# Mutations in a minibinder against human CLEC2A

The target is the C-type lectin domain of human C-type lectin domain family 2 member A (CLEC2A): VRDKCFYFSDDTRNWTASKIFCSLQKAELAQIDTQEDMEFLKRYAGTDMHWIGLSRKQGDSWKWTNGTTFNGWFEIIGNGSFAFLSADGVHSSRGFIDIKWICSKPKYFL

The starting design is a helical minibinder of 63 residues: MSYEDMTQEEFLKEFERVVEKYKDRKGAKFIFANFRRTIEAHAKNFDIEYFAEQLEDIEDILQ

Predicted complex (target, then binder):
Amino acid sequence: VRDKCFYFSDDTRNWTASKIFCSLQKAELAQIDTQEDMEFLKRYAGTDMHWIGLSRKQGDSWKWTNGTTFNGWFEIIGNGSFAFLSADGVHSSRGFIDIKWICSKPKYFL
Amino acid sequence: MSYEDMTQEEFLKEFERVVEKYKDRKGAKFIFANFRRTIEAHAKNFDIEYFAEQLEDIEDILQ
């Protein structure tokens, strides 16, 4: 939160379309780097599910949309390839459901 | 039978069966409400393959 701006969508899209939206806004699907970020996002998201910026190829490590490998500091539940935030933690799916999404970008200048 | 082989009517019946099966899971109410809204928005151009992928994804999430 302190070093990032987050955008919470009002619309719903699948993971790939959500990623494209964030890219068009010069952002990425949400990168969650700290427990503070996680707690803020869970509180603000409420009971809705939101795509975040983690994906993986089958058999591979999770990666953030900017290409950085996820270091595993929180659990991602399920066997899917695309991660979403829920009230009870981070889950994964095949990426097809229409749910809300979160974009993030760093606070570079302010 | 896979969801993709269904008619629109058969798919909607199967969706309601899935709703009943998972109605008590955390987040189910919001997921199903969102899915219903998506179906309604595309009713005139119903793309069963598109919705089948979503329904399969929903079942994996809720089980």
């Amino acid at each position: 939160v302190r070093d990032k701006c987050f955008y919470f969508s009002d619309d719903t899209r699948n993971w790939t379309a959500s990623k494209i939206f964030c890219s068009l806004q010069k952002a990425e699907l949400a990168q969650i780097d700290t427990q503070e970020d996680m707690e803020f996002l869970k509180r603000y998201a409420g009971t809705d599910m939101h795509w975040i910026g983690l994906s993986r190829k089958q058999g591979d490590s999770w990666k953030w949309t900017n290409g950085t490998t996820f270091n595993g500091w929180f659990e991602i539940i399920g066997n899917g390839s695309f991660a979403f935030l829920s009230a009870d933690g981070v889950h994964s799916s095949r990426g097809f459901i229409d749910i809300k999404w979160i974009c993030s970008k760093p606070k570079y200048f302010l | 039978m896979s969801y993709e082989d269904m008619t629109q009517e058969e798919f909607l019946k199967e969706f309601e069966r899935v709703v009943e099966k998972y109605k008590d899971r955390k987040g189910a109410k919001f997921i199903f409400a969102n899915f219903r809204r998506t179906i309604e928005a595309h009713a005139k151009n119903f793309d069963i393959e598109y919705f089948a992928e979503q329904l399969e994804d929903i079942e994996d999430i809720l089980q």

The site centres on the target segment from Ser92 to Ile99, where a loop of Arg94, Gly95, Phe96 and Ile97 connects two strands. Target residues Thr47, Met49, Phe84 and Asp88 lie around it. Helix 3 of the binder runs along this loop, while helix 2 meets Thr47, Met49 and the backbone of Asp98 on the target.

All structures and effects on binding described here are computed predictions, not measurements. Each mutant is compared with the template, the best design up to that point.

## D57T

The D57T mutant ranks about level with the template. Asp57, on binder helix 3, hydrogen bonds to target Ser93 and the loop backbone from Arg94 to Ile97, whereas threonine only rests against Ile97. The binder shifts, bringing its Arg25 to target His91 and its Lys26 to target Glu75 and Ile77, which may offset the losses. The template keeps aspartate.

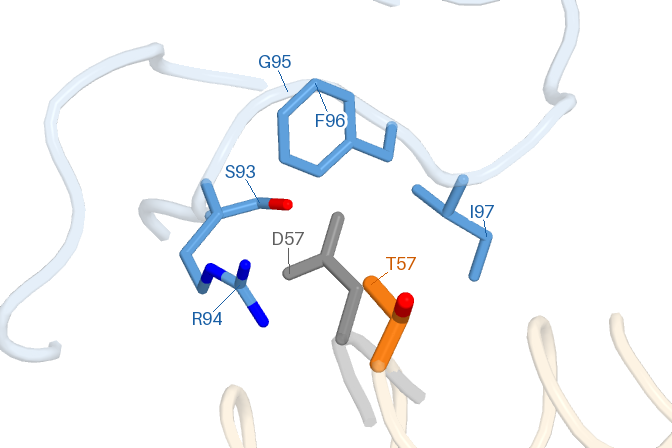
D57T, with the old side chain in gray, the new one in orange and target residues Ser93 to Ile97 in blue. In every panel, a dashed line is a polar contact in that particular model; the discussion ignores those that don't recur across predictions.

## Q54F

With Q54F, the design is predicted to bind worse. Gln54 of binder helix 3 lies against target Ile97 and Asp98 and hydrogen bonds to the Asp98 backbone. A phenyl ring cannot form such a bond, a possible cost, but the mutant's placement is too uncertain to examine.

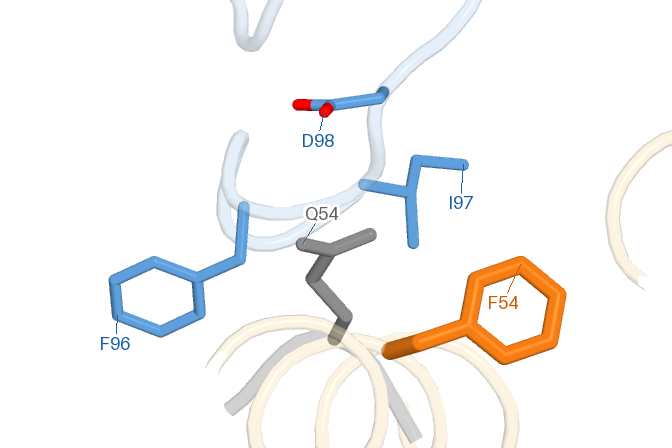
Q54F beside target Phe96, Ile97 and Asp98.

## I31E

I31E weakens the modelled interaction. Ile31, on binder helix 2, makes a hydrophobic contact with target Met49. No reliable pose emerges for glutamate, though a charge would plausibly be unwelcome against this nonpolar side chain.

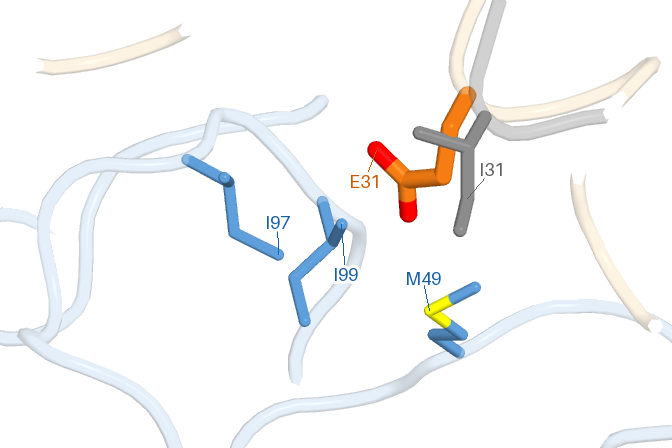
I31E with target Met49, Ile97 and Ile99.

## F30N

The F30N mutant is predicted to bind far better. Phe30 of binder helix 2 leans on target Thr47, while asparagine only grazes Thr47 and Met49. Reduced contact does not itself explain the gain; perhaps a small polar group is easier to accommodate here than a ring. This mutant becomes the template.

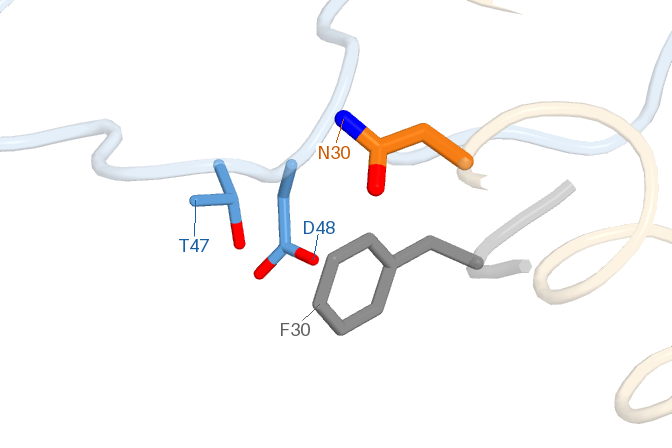
F30N near target Thr47 and Asp48.

## N34Y

N34Y ranks far worse than the new template. Asn34, on binder helix 2, hydrogen bonds to the backbone of target Asp98. The mutant cannot be placed with confidence, so it is only an inference that tyrosine is too bulky to replace the short amide.

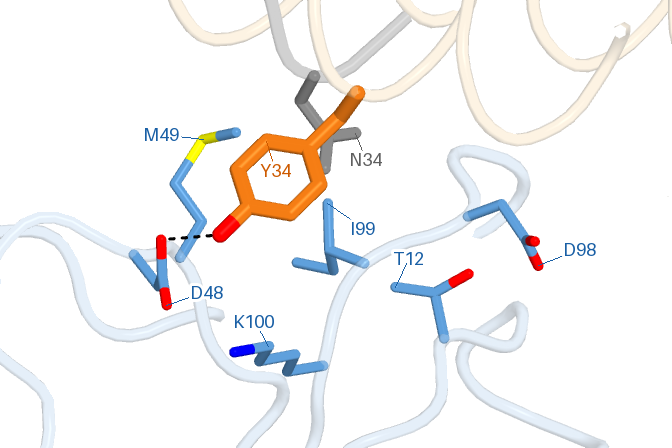
N34Y among target residues including Met49, Asp98 and Ile99.

## N34W

With N34W, the modelled interaction gets much weaker. Tryptophan retains a hydrogen bond to the target's Asp98 backbone and spreads over Met49 and Ile97 to Ile99. However, binder Lys26 loses a salt bridge to target Asp88, and binder Gln54 and Ile58 lose packing against Asp98 and Ile97, respectively. The ring seems to win its contacts at the expense of others.

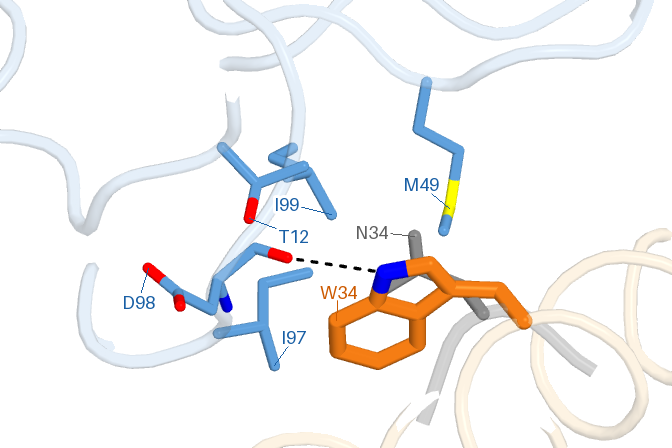
N34W with target Thr12, Met49 and Ile97 to Ile99.

## Q54Y

The Q54Y mutant is predicted to bind far worse. Tyrosine preserves glutamine's contacts, reaches target Phe96 and adds a hydrogen bond to Asp98. Meanwhile binder Tyr50 trades its bond to target Asp98 for one to Asn14, and binder Lys26 parts from target Asp88. Since phenylalanine also ranks lower, position 54 appears poorly suited to an aromatic ring.

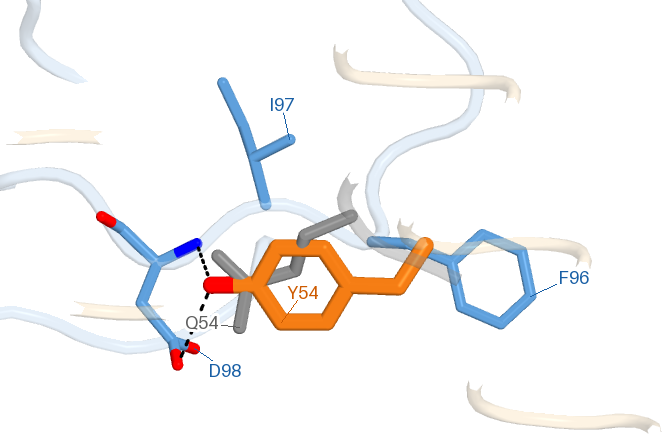
Q54Y beside target Phe96, Ile97 and Asp98.

## E4S

E4S ranks far worse. Position 4 lies in a binder loop, and neither glutamate nor serine touches the target consistently. Binder Lys26 loses its hold on target Asp88, and binder Gln54 its packing against Asp98, but nothing local explains these distant changes.

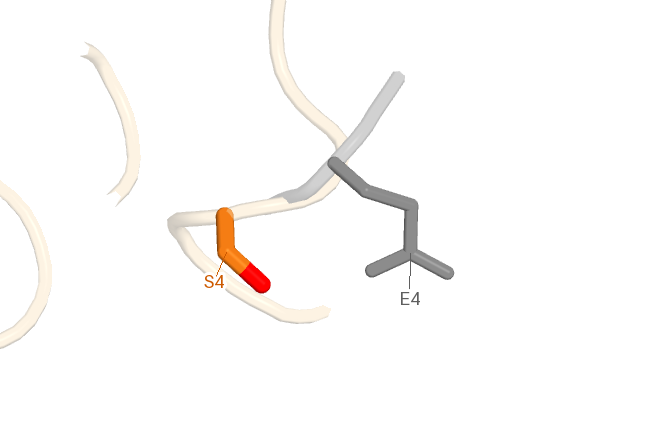
E4S, with the old binder laid onto the new pose and no target residue close enough to draw.

## I31M

I31M leaves predicted binding essentially unchanged. Methionine meets target Met49 as isoleucine does, suggesting that another nonpolar chain of similar size can serve. Binder Thr38 gains contact with target Asp98, while other contacts lapse, including the salt bridge from binder Glu56 to target Arg94. Isoleucine stays.

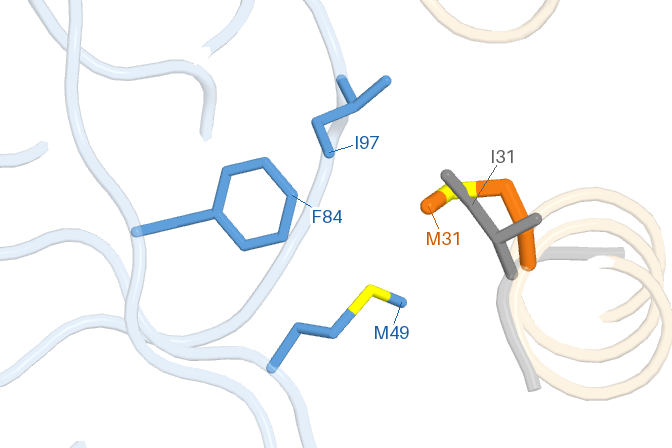
I31M with target Met49, Phe84 and Ile97.

## N30W

The modelled interaction becomes far weaker with N30W. Where asparagine only brushes the surface, tryptophan lies against target Asp48 and Ile99 and hydrogen bonds to Asp48. Binder Asp57 loses its packing against target Ile97, although other contacts form. Together with F30N, this suggests that aromatic bulk is a liability at position 30.

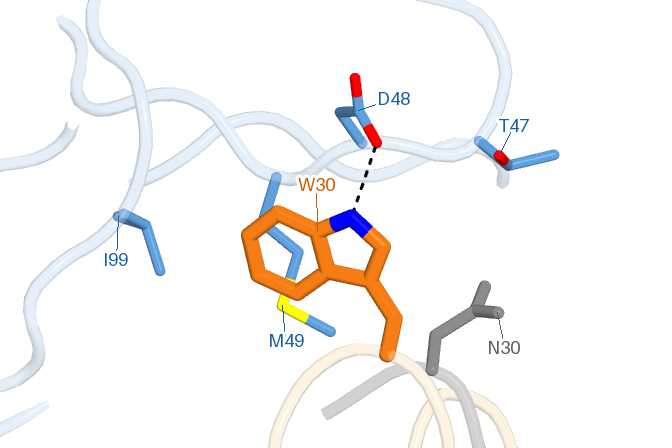
N30W near target Thr47, Asp48, Met49 and Ile99.

## Y50R

The Y50R mutant is predicted to bind better. Tyr50, on binder helix 3, touches and hydrogen bonds to target Asp98; arginine forms a salt bridge with it, and this pairing of charges probably contributes to the gain. Binder Thr38 also meets Asp98, and binder Gln54 moves its hydrogen bond from the backbone of target Asp98 to that of Phe96. Y50R joins F30N in the template.

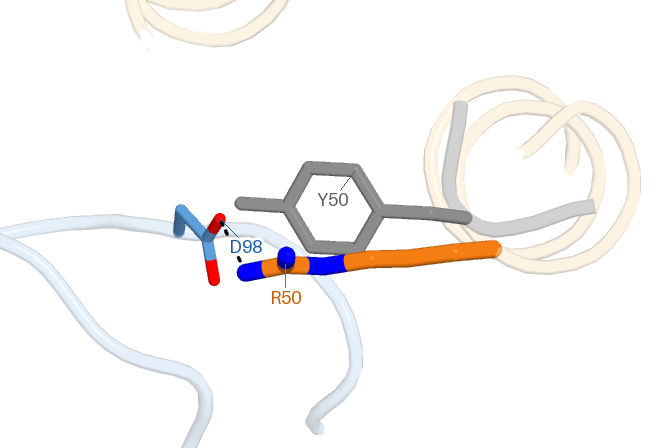
Y50R beside target Asp98.

## H42N

H42N makes no appreciable difference to the ranking. His42 of binder helix 2 only skims target Asp98, and asparagine has no lasting contact, so there seems little to lose. Histidine is retained.

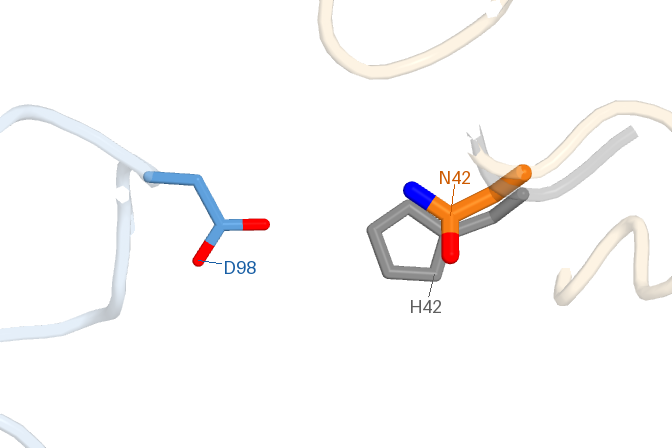
H42N with target Asp98.

## E53D

The E53D mutant is predicted to bind about as well as the template and is not adopted. On binder helix 3, both glutamate and the shorter aspartate lie against target Phe96, so the extra reach appears unnecessary.

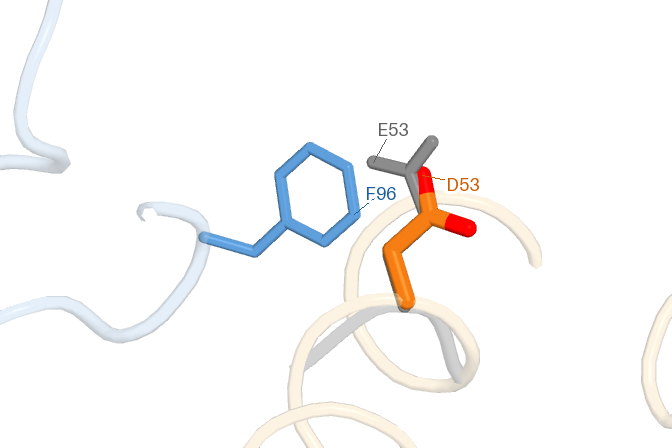
E53D beside target Phe96.

## I58N

With I58N, the design ranks far worse. Ile58 of binder helix 3 sits against target Ile97, which asparagine hardly reaches, and binder Asn34 also loses contact with target Met49. The likely cost is the loss of a hydrophobic pairing that a polar amide cannot replace.

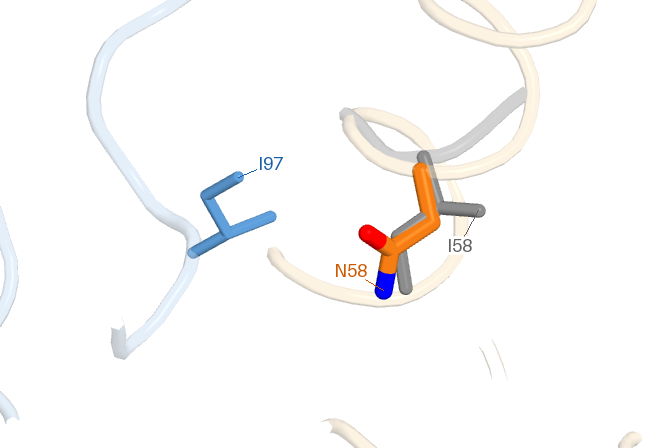
I58N beside target Ile97.

## I61S

I61S makes the modelled interaction weaker. At the end of binder helix 3, serine still touches target Phe84 and Ser93, as isoleucine does, but the binder changes position. Its Asn34 and Gln54 lose their hydrogen bonds to the target backbone, while its Lys26 reaches target Glu75 and Ile77. The larger nonpolar side chain may help hold the helices in register.

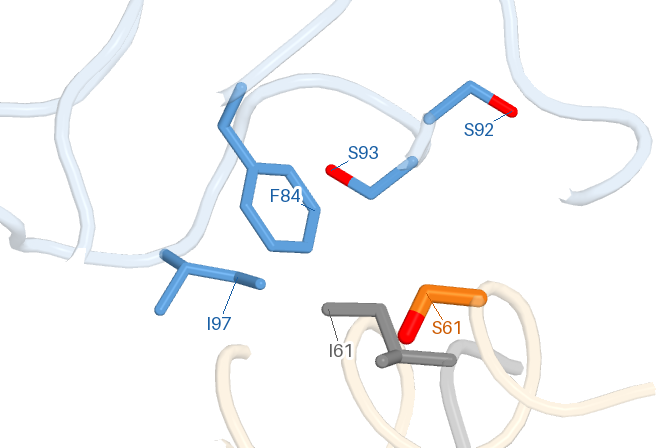
I61S with target Phe84, Ser92, Ser93 and Ile97.

## E53I

The E53I mutant ranks on a par with the template, which keeps glutamate. Isoleucine contacts target Phe96 just as both acidic residues do, implying that charge matters little at this binder position.

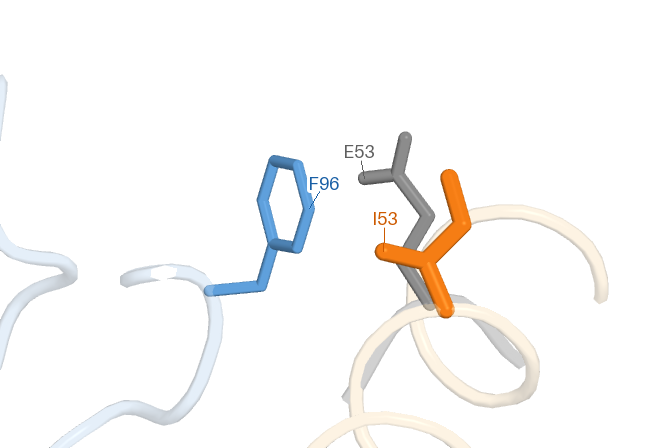
E53I beside target Phe96.

## E4S

E4S, made in the current template, is predicted to bind better. Neither residue at binder position 4 has a steady target contact, and no contacts change elsewhere, leaving the gain unexplained. The same mutation ranks far worse in the earlier template, which differs only in having Tyr50, so its effect appears to depend on background. Ser4 is carried forward.

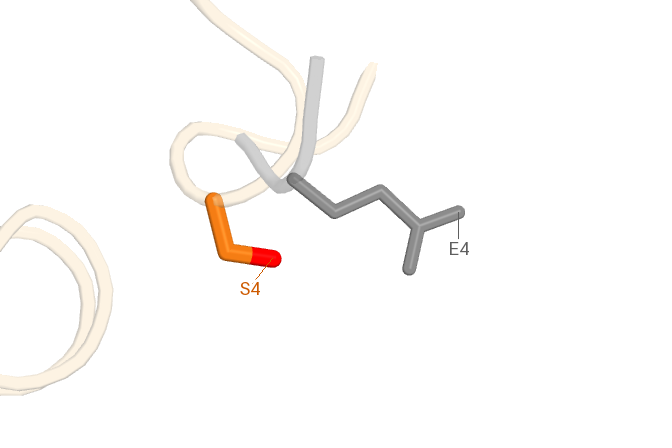
E4S, with no target residue near enough to be shown.

## I31W

I31W greatly weakens the modelled interaction. Tryptophan extends beyond target Met49 to Ile97 and Ile99, but binder Lys26 separates from target Asp88, and binder Asn30 loses the hydrogen bond it makes in this template to the target's Thr47 backbone. With methionine tolerated and glutamate disfavored, position 31 seems to need moderate size as well as nonpolar character.

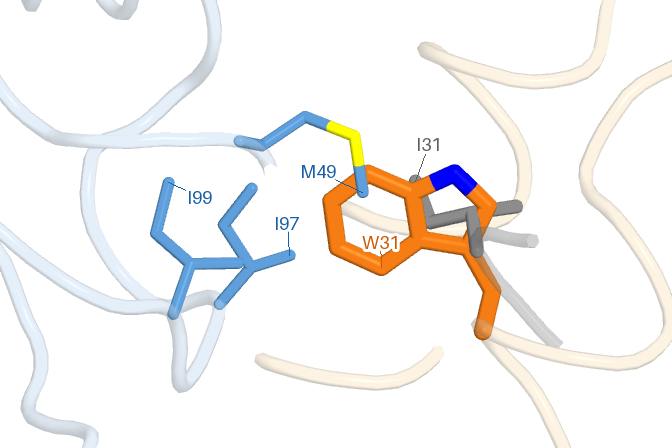
I31W with target Met49, Ile97 and Ile99.

## N34K

The N34K mutant ranks worse. Lysine forms a salt bridge with target Asp48 but gives up asparagine's contact with Met49 and its bond to the Asp98 backbone. Binder Asn30 and Thr38 lose contacts too. Like the aromatic replacements, lysine may be too long for a place that suits a compact amide.

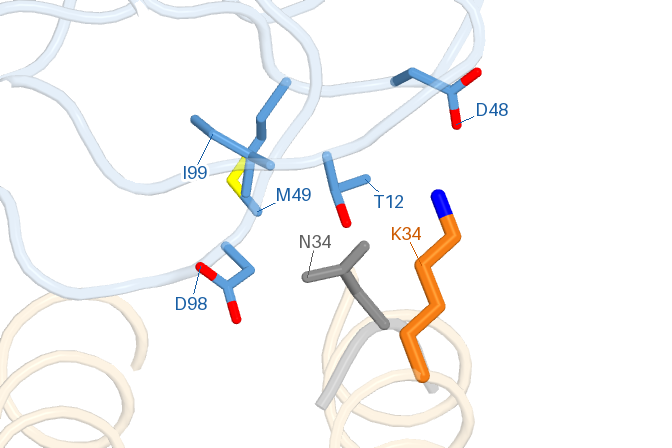
N34K among target residues including Asp48, Met49 and Asp98.

## The design with E4S, F30N and Y50R

The best design overall carries E4S, F30N and Y50R. It is predicted to bind far better than the starting design, and its interface is modelled with confidence.

Its sequence is: MSYSDMTQEEFLKEFERVVEKYKDRKGAKNIFANFRRTIEAHAKNFDIERFAEQLEDIEDILQ

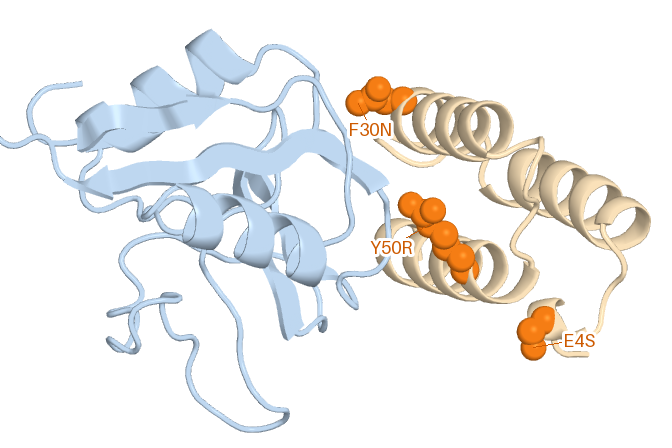
The whole final complex, with the target in pale blue, the binder in pale orange and the side chains that differ from the start as orange spheres.

## What the target wants from a binder

The predictions favor compact polar side chains facing the target's exposed backbone. Binder Asn30 bonds to the main chain of target Thr47, Asn34 to that of Asp98, and Gln54 to that of Phe96. Binder Asp57 engages the target loop from Arg94 to Ile97, although threonine ranks similarly in a shifted pose.

Alongside these bonds, the models prefer medium-sized hydrophobic residues: isoleucine or methionine at binder position 31 against target Met49, isoleucine at 58 against Ile97, and isoleucine at 61 against Phe84. Arginine is favored over tyrosine at binder position 50, opposite target Asp98. Salt bridges also join binder Lys26 to target Asp88, and binder Glu56 and Asp60 to target Arg94, though no mutation tests them directly. Binder positions 42 and 53 tolerate the changes tried, and Ser4 is favored only in the Arg50 background.

The predictions argue against aromatic rings at binder positions 30, 31, 34 and 54, against glutamate at 31 or lysine at 34, and against small polar residues at 58 and 61. At this site, a large side chain that adds contacts of its own often costs others elsewhere and is expected to weaken binding.